# Side-chain swaps in a minibinder against a bacterial HIT domain-containing protein

The target was a bacterial HIT domain-containing protein with this sequence: MSKELDAFRSAFRLDELTVYESERWILSVRPAQITLGSMVLSSKLGHETFAELDSQDSEEMGTMLAEAEHVAKELFGAVRINAVCLMMKDPIVHFHVLPRYEYTKDAFGRPWVDADWPGPPNFGGEVVKDEIILAELVGVIRSELSEKSSSEE

The starting design was this 75-residue minibinder: SRPTREEAEEILAEALALARENRDAFAGSPEAIKLLADILDYVFRGDPDDPEFLAELREKVEELRAIFEEERRRR

Modelled complex:
């Protein structure tokens, strides 16, 4: 595992926050919640450029984004997701997957307001970092994705 | 089985409640955070047909409780 991939896994706490994996991608809860259910989709092999993505990476990227969209819509009632790839100081290919909301959502003992909708998400604004809420998000998202897999069999 | 999975989810709820009761200690304890992550992983990836499944889950919750009891004694 490269030093860049090690640093990425640590920064995004993939050991604690991963909710689903394919052969080529990891879906995880974002440690700093911009909107309710903020997630990260990241290259499992640690690719640092889009040119390195082969056909399997590309096919799985689409299906994994669809899984994240399912979670956002079915669990949290999002109207849409925004998948944003910035790759600034973290060179590993990754997307911030941000559920978007028209109205205040009450979840996990607090209100969640997507004040910037329908404008772009605000990465520089207030975020939620509560460790209990992060653990609860991991639990409900894993449960949803596990039940979906059982239903499709 | 369904009753075993339902009980496992109740044990998970107990672990989450325990963390909420000890919010500051939990947030400041990498050991507790990783242990709760292990509990979550075991609930969803463990074998509910294993006769030790629920007992192992309860042991992990007791380990979490012990961390918070140790933090309280240090104060």
């Amino acid at each position: 595992m490269s030093k860049e991939l090690d640093a990425f896994r640590s920064a995004f706490r993939l050991d604690e926050l991963t909710v689903y994996e394919s052969e080529r991608w990891i879906l995880s809860v974002r440690p700093a919640q911009i909107t309710l259910g903020s997630m990260v989709l990241s290259s499992k092999l640690g690719h640092e450029t889009f040119a390195e993505l082969d056909s399997q990476d590309s096919e799985e990227m689409g299906t994994m984004l669809a899984e994240a969209e399912h979670v956002a819509k079915e669990l949290f009632g999002a109207v849409r997701i925004n998948a944003v790839c910035l790759m600034m100081k973290d060179p590993i290919v990754h997307f911030h997957v941000l559920p978007r909301y028209e109205y205040t959502k009450d979840a996990f003992g607090r209100p969640w307001v997507d004040a910037d909708w329908p404008g772009p998400p605000n990465f520089g604004g207030e975020v939620v970092k509560d460790e209990i809420i992060l653990a609860e998000l991991v639990g409900v998202i894993r449960s949803e994705l596990s039940e979906k897999s059982s239903s499709e069999e | 089985s369904r009753p075993t999975r339902e009980e496992a989810e109740e044990i998970l709820a107990e672990a989450l409640a325990l963390a909420r009761e000890n919010r500051d200690a939990f947030a400041g304890s990498p050991e507790a955070i990783k242990l709760l992550a292990d509990i979550l992983d075991y609930v969803f990836r463990g074998d509910p047909d294993d006769p030790e499944f629920l007992a192992e889950l309860r042991e992990k919750v007791e380990e979490l409780r012990a961390i918070f009891e140790e933090e309280r004694r240090r104060r």

All structures and binding effects described here were predicted by computation, and none was measured.

## Step 1: leucine 16 to arginine

Swapping leucine 16 to arginine brought a large predicted gain in complex formation. In the binder's first helix, Leu16 had rested against the target's Glu136. Arginine kept that contact and added a salt bridge, so the gain plausibly came from giving the acid a positive partner.

The pose also shifted. Binder Ala27 met target Glu131, and binder Ile33 met target Glu16 and Ala135. Meanwhile the binder's Arg20 lost its salt bridge to Glu136, and its Arg23 and Ala37 left the target's Ile132 and Glu16, respectively. This variant became the reference, the best design so far, on which the next swap was made.

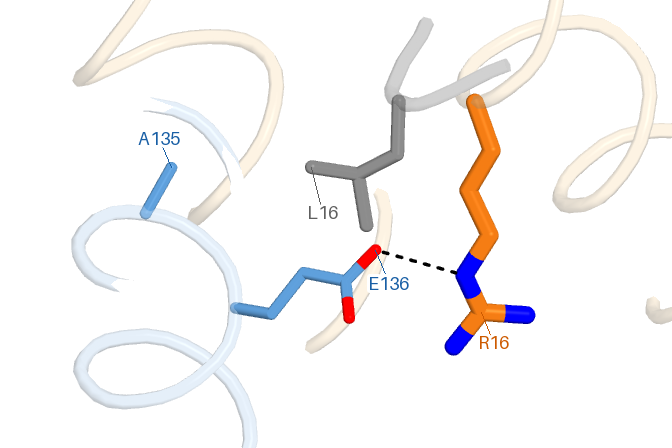
Leucine 16 to arginine, with the old side chain in gray, the new one in orange and the target's Ala135 and Glu136 in blue. These views use one predicted model apiece and draw its polar contacts as dashes; only those that persist from model to model count as bonds in the text.

## Step 2: aspartate 49 to glycine

Where aspartate 49 was changed to glycine, predicted affinity was preserved. This binder loop position made no lasting contact with the target in either form, which probably explained why the side chain was dispensable. The swap was not kept.

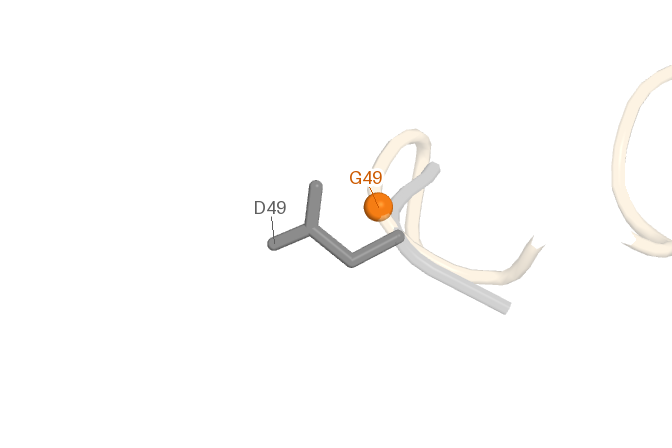
Aspartate 49 to glycine, with no target residue near enough to draw.

## Step 3: aspartate 41 to glutamate

Changing aspartate 41 to glutamate was predicted to enhance binding. From the binder's third helix, Asp41 had touched only the target's Ser143, whereas Glu41 also reached Gly139 and Arg142. Glutamate carries the same charge on a chain one methylene longer, so reach was the likely advantage. Proximity to the positive Arg142 may have helped, although no salt bridge appeared between them. The swap entered the reference.

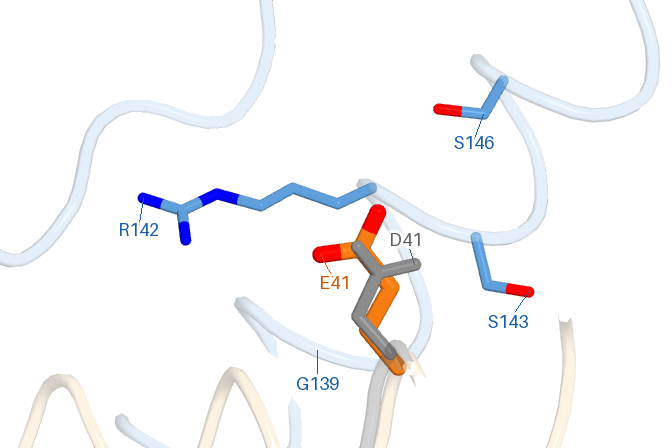
Aspartate 41 to glutamate, beside the target's Gly139, Arg142, Ser143 and Ser146.

## Step 4: phenylalanine 44 to arginine

Compared with the reference, swapping phenylalanine 44 to arginine produced far looser modelled binding. Phe44, in the binder's third helix, had lain against the target's Val140. Arginine still touched Val140 and added Ser143, while binder Lys34 lost a salt bridge to target Asp15. A flexible, charged side chain was probably a poor substitute for an aromatic ring over a nonpolar valine, even though it touched more of the target. Phe44 stayed.

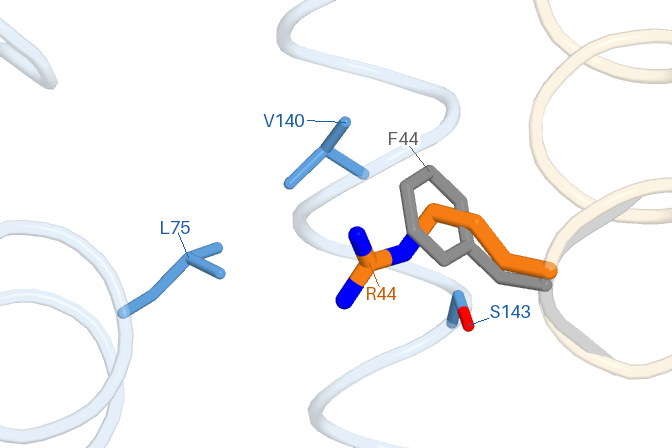
Phenylalanine 44 to arginine, with the target's Leu75, Val140 and Ser143.

## Step 5: proline 30 to lysine

The computed consequence of changing proline 30 to lysine was a gain in complex formation. Both residues, near the start of the binder's third helix, leaned on the target's Glu16, so the contacts alone did not explain the result. A positive charge may have suited the acidic pair formed by the target's Asp15 and Glu16. Lys30 was carried forward.

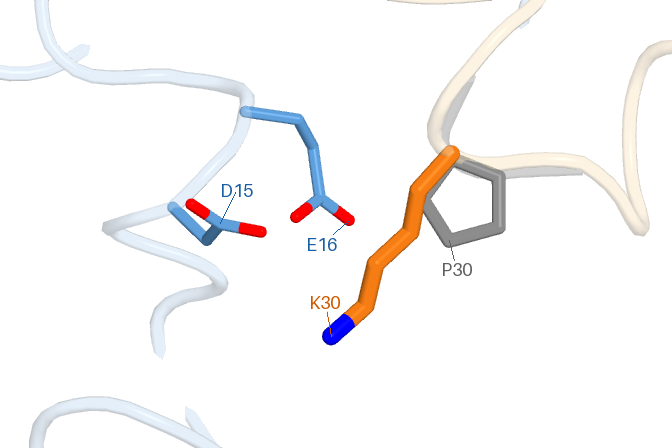
Proline 30 to lysine, next to the target's Asp15 and Glu16.

## Step 6: leucine 36 to tyrosine

With leucine 36 changed to tyrosine, predicted affinity fell. In the binder's third helix, Leu36 had contacted the target's Ala135. Tyrosine also reached Ile132 and Glu136, forming a hydrogen bond to the latter, and binder Phe26 gained contact with Ala135. However, the binder's Arg16, Arg20 and Ile33 lost their packing against the target's Glu136, Ile132 and Ala135, respectively. The larger ring appeared to make its contacts at its neighbours' expense, and leucine was retained.

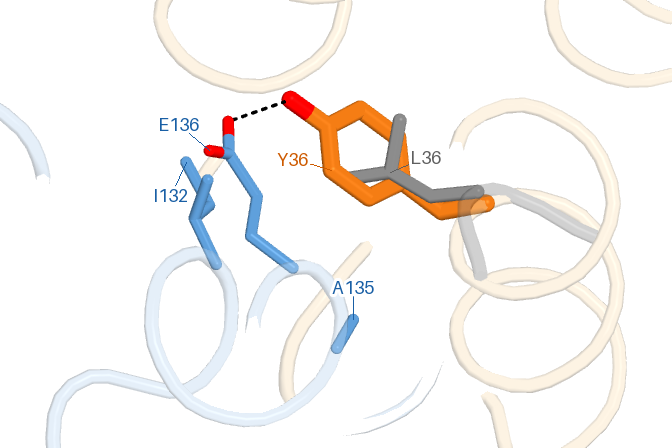
Leucine 36 to tyrosine, with the target's Ile132, Ala135 and Glu136.

## Step 7: arginine 20 to glutamate

Swapping arginine 20 to glutamate was predicted to do essentially nothing to binding. Either residue in the binder's first helix rested on the target's Ile132, although binder Ile33 lost contact with target Ala135. The charge reversal was probably tolerated because Arg20 had already given up its salt bridge in step 1. The reference was unchanged.

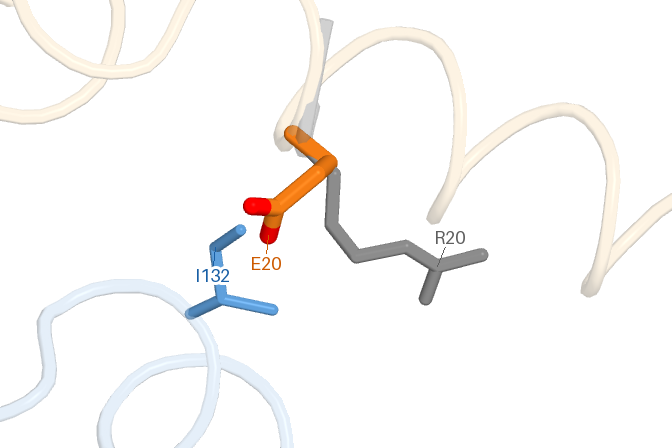
Arginine 20 to glutamate, beside the target's Ile132.

## Step 8: alanine 27 to leucine

Changing alanine 27 to leucine gave much looser predicted binding than the reference. Ala27, in the binder's second helix, had sat against the target's Glu131. The variant could not be placed reliably on the target, so its contacts were unknown. One reading was that a space suited to a methyl group could not accept a branched side chain. Alanine was kept.

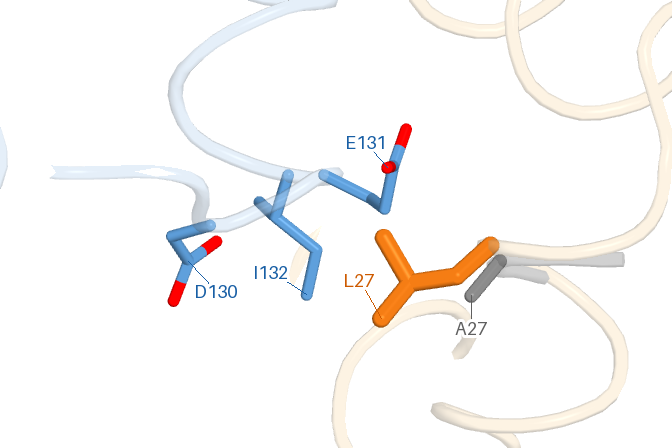
Alanine 27 to leucine, superimposed on the earlier design's pose, with the target's Asp130, Glu131 and Ile132.

## Step 9: glutamate 70 to alanine

The swap of glutamate 70 to alanine made no appreciable difference to computed complex formation. Neither residue, in the binder's fourth helix, engaged the target consistently, so there was apparently no interaction to lose. The swap was set aside.

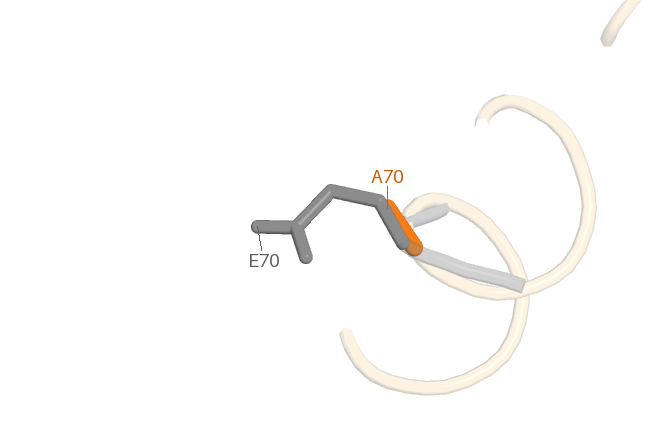
Glutamate 70 to alanine, with no target residue close enough to show.

## Step 10: arginine 20 to glutamate and leucine 40 to valine

Where arginine 20 to glutamate was combined with leucine 40 to valine, predicted affinity climbed. Binder position 20 still touched the target's Ile132, and Val40, in the binder's third helix, kept leucine's contacts with the target's Glu136, Gly139 and Val140. Binder Ile33 again parted from target Ala135.

These contacts did not account for the gain. Because the glutamate alone had been neutral, the result pointed to the valine or to the pairing, but valine was not tried separately. A shorter nonpolar side chain might have fitted more comfortably against the target helix around Gly139. Both swaps entered the reference.

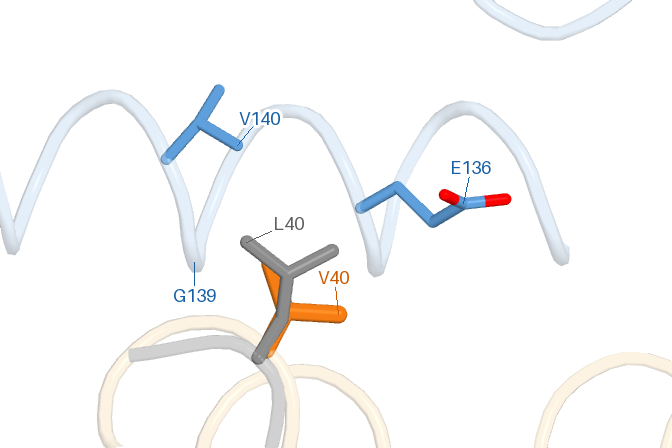
Leucine 40 to valine, facing the target's Glu136, Gly139 and Val140.

## Step 11: leucine 36 to tyrosine, revisited

On the updated reference, changing leucine 36 to tyrosine was predicted to leave binding about the same. Binder Leu36 now touched the target's Ile132 and Ala135, and tyrosine again added packing and a hydrogen bond with Glu136. Binder Arg16 gained contact with Ile132, while the binder's Lys34 and Val40 lost the target's Asp15 and Val140, respectively.

The contrast with step 6 suggested that the cost of a bulky residue depended on its surroundings. The smaller Val40, one helical turn away, may have left more room, although position 20 had changed too. Tyrosine was not adopted.

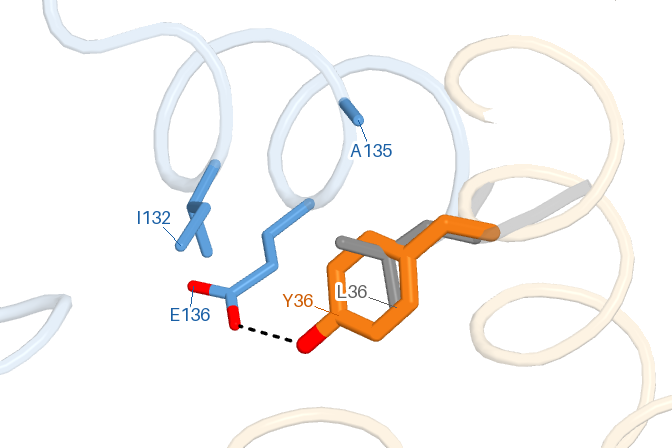
Leucine 36 to tyrosine, shown against the target's Ile132, Ala135 and Glu136.

## Step 12: arginine 45 to lysine

Relative to the reference, swapping arginine 45 to lysine produced equivalent modelled binding. Both residues, late in the binder's third helix, touched the target's Ser143 and Ser146 and formed a hydrogen bond to Ser146. Either long, positive donor seemed adequate, and Arg45 remained.

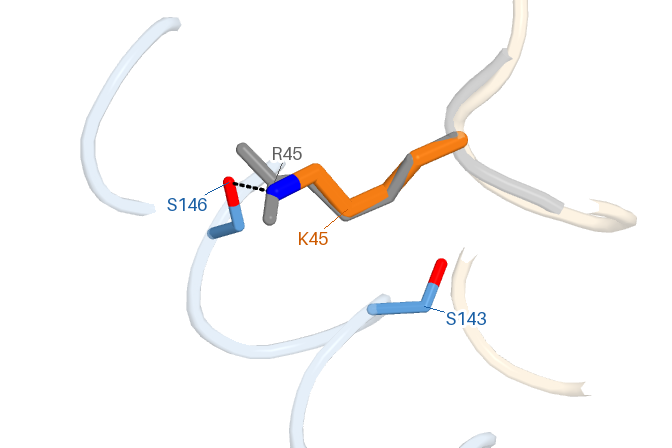
Arginine 45 to lysine, near the target's Ser143 and Ser146.

## Step 13: lysine 30 to proline and leucine 36 to tyrosine

Pairing lysine 30 to proline with leucine 36 to tyrosine made no real difference to predicted complex formation. In this reference, binder Lys30 formed a salt bridge with the target's Asp15 and touched Glu16, and proline kept only the latter contact. Binder Tyr36 again held the target's Ile132 and Ala135 and added its hydrogen bond to Glu136. Packing was lost between binder Arg16 and target Glu136, and between binder Val40 and target Val140.

Since tyrosine alone had also been neutral, lysine seemed to matter less in this setting than in step 5, for reasons the contacts did not reveal. Neither swap was kept.

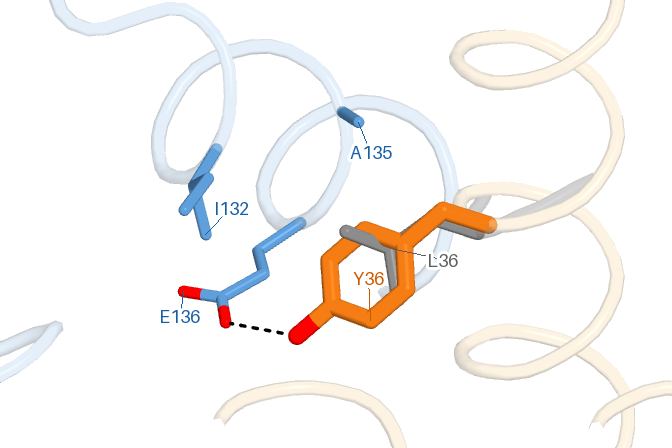
Leucine 36 to tyrosine, alongside the target's Ile132, Ala135 and Glu136.

## Step 14: glutamate 21 to glutamine

When glutamate 21 was changed to glutamine, expected affinity held steady. This position in the binder's first helix had no persistent target partner before or after, so its charge probably contributed little. The reference kept glutamate.

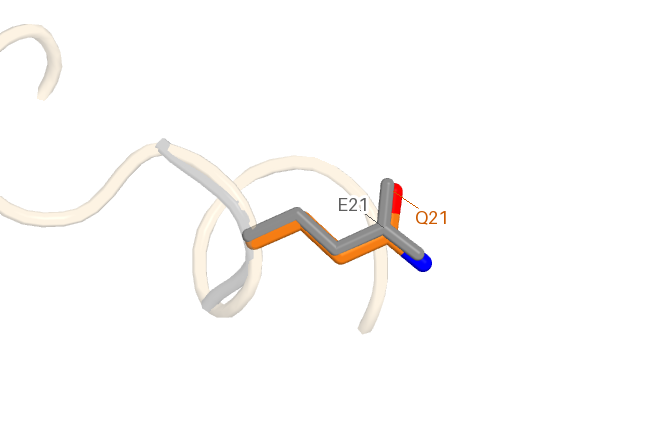
Glutamate 21 to glutamine, with no target residue within drawing range.

## Step 15: arginine 23 to tryptophan

Swapping arginine 23 to tryptophan was predicted to reduce binding sharply. From the binder's second helix, Arg23 had formed a salt bridge with the target's Asp130 while lying against Ile132. No trustworthy pose emerged for the variant. Tryptophan could not supply the charge pair, and its rigid rings may also have crowded the site, but these causes could not be separated. Arg23 was retained.

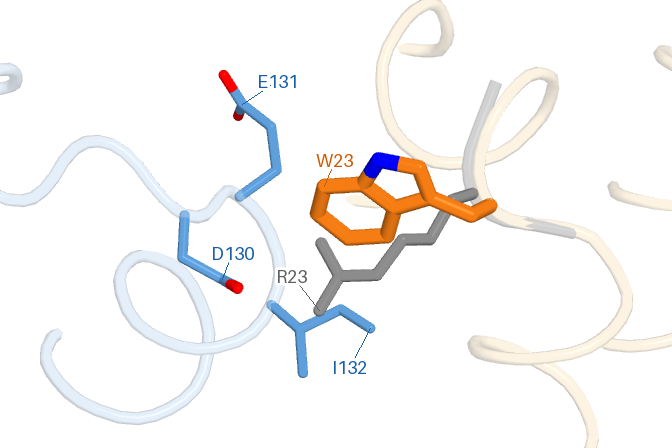
Arginine 23 to tryptophan, overlaid on the earlier design's pose, with the target's Asp130, Glu131 and Ile132.

## Step 16: lysine 34 to isoleucine

Changing lysine 34 to isoleucine gave computed binding on a par with the reference. Lys34, in the binder's third helix, had touched the target's Asp15 and Glu16, whereas isoleucine reached only Glu16. The lysine made no salt bridge in this reference, and binder Lys30 paired with Asp15, which may have made the second charge dispensable. The swap was not carried forward.

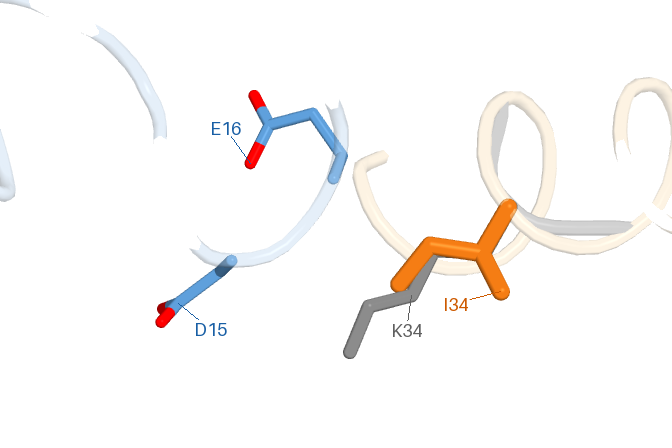
Lysine 34 to isoleucine, beside the target's Asp15 and Glu16.

## Step 17: aspartate 24 to alanine

The swap of aspartate 24 to alanine left predicted complex formation about the same. Although it neighboured Arg23 in the binder's second helix, this position held no stable contact with the target as either residue. The reference stood.

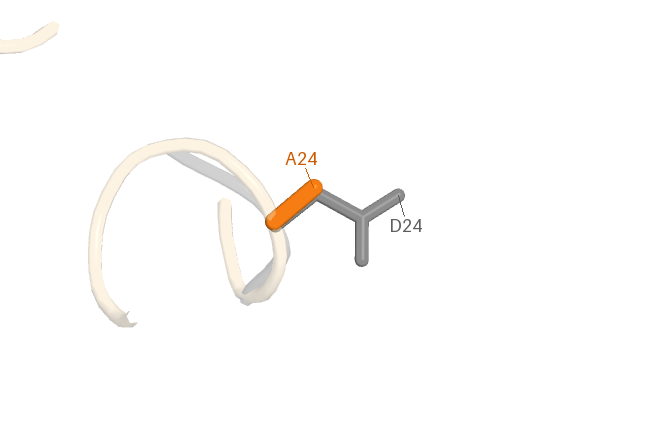
Aspartate 24 to alanine, with no target residue near enough to appear.

## The final design

The best design overall was the reference from step 10, which was predicted to bind far better than the start and had a confidently modelled interface. It carried leucine 16 to arginine, arginine 20 to glutamate, proline 30 to lysine, leucine 40 to valine and aspartate 41 to glutamate.

Its sequence was: SRPTREEAEEILAEARALAEENRDAFAGSKEAIKLLADIVEYVFRGDPDDPEFLAELREKVEELRAIFEEERRRR

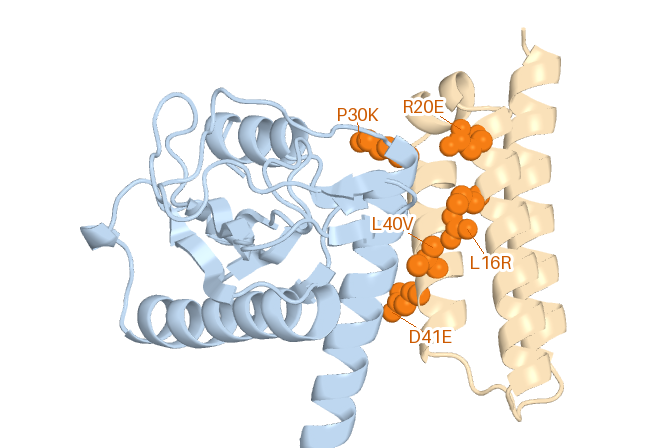
The whole final complex, with the target in pale blue, the binder in pale orange and the side chains that differ from the start as orange spheres.

## What the predictions favored

The predictions favored positive binder side chains opposite the target's acids: Arg16 at Glu136, Arg23 at Asp130 and, less consistently, Lys30 at Asp15 and Glu16. Near the target's Arg142 they favored the longer acid at binder position 41, and binder Asp38, which was never varied, formed a salt bridge with that arginine in the final model. Binder position 45 accepted either arginine or lysine as a hydrogen-bond donor to target Ser146.

Along the target helix that includes Glu131 and Val140, the models favored nonpolar binder residues of fitting size. These were a small alanine at 27, an aromatic phenylalanine at 44, and valine at 40 when accompanied by Glu20. Leucine sufficed at 36, where tyrosine was at best neutral despite its hydrogen bond.

The swaps most clearly to avoid were leucine at binder position 27, tryptophan at 23 and arginine at 44, which suggested that added bulk in the second helix's contact face and charge over the target's Val140 were both costly. Swaps at binder positions 21, 24, 49 and 70, which lacked lasting target contacts, offered no predicted benefit.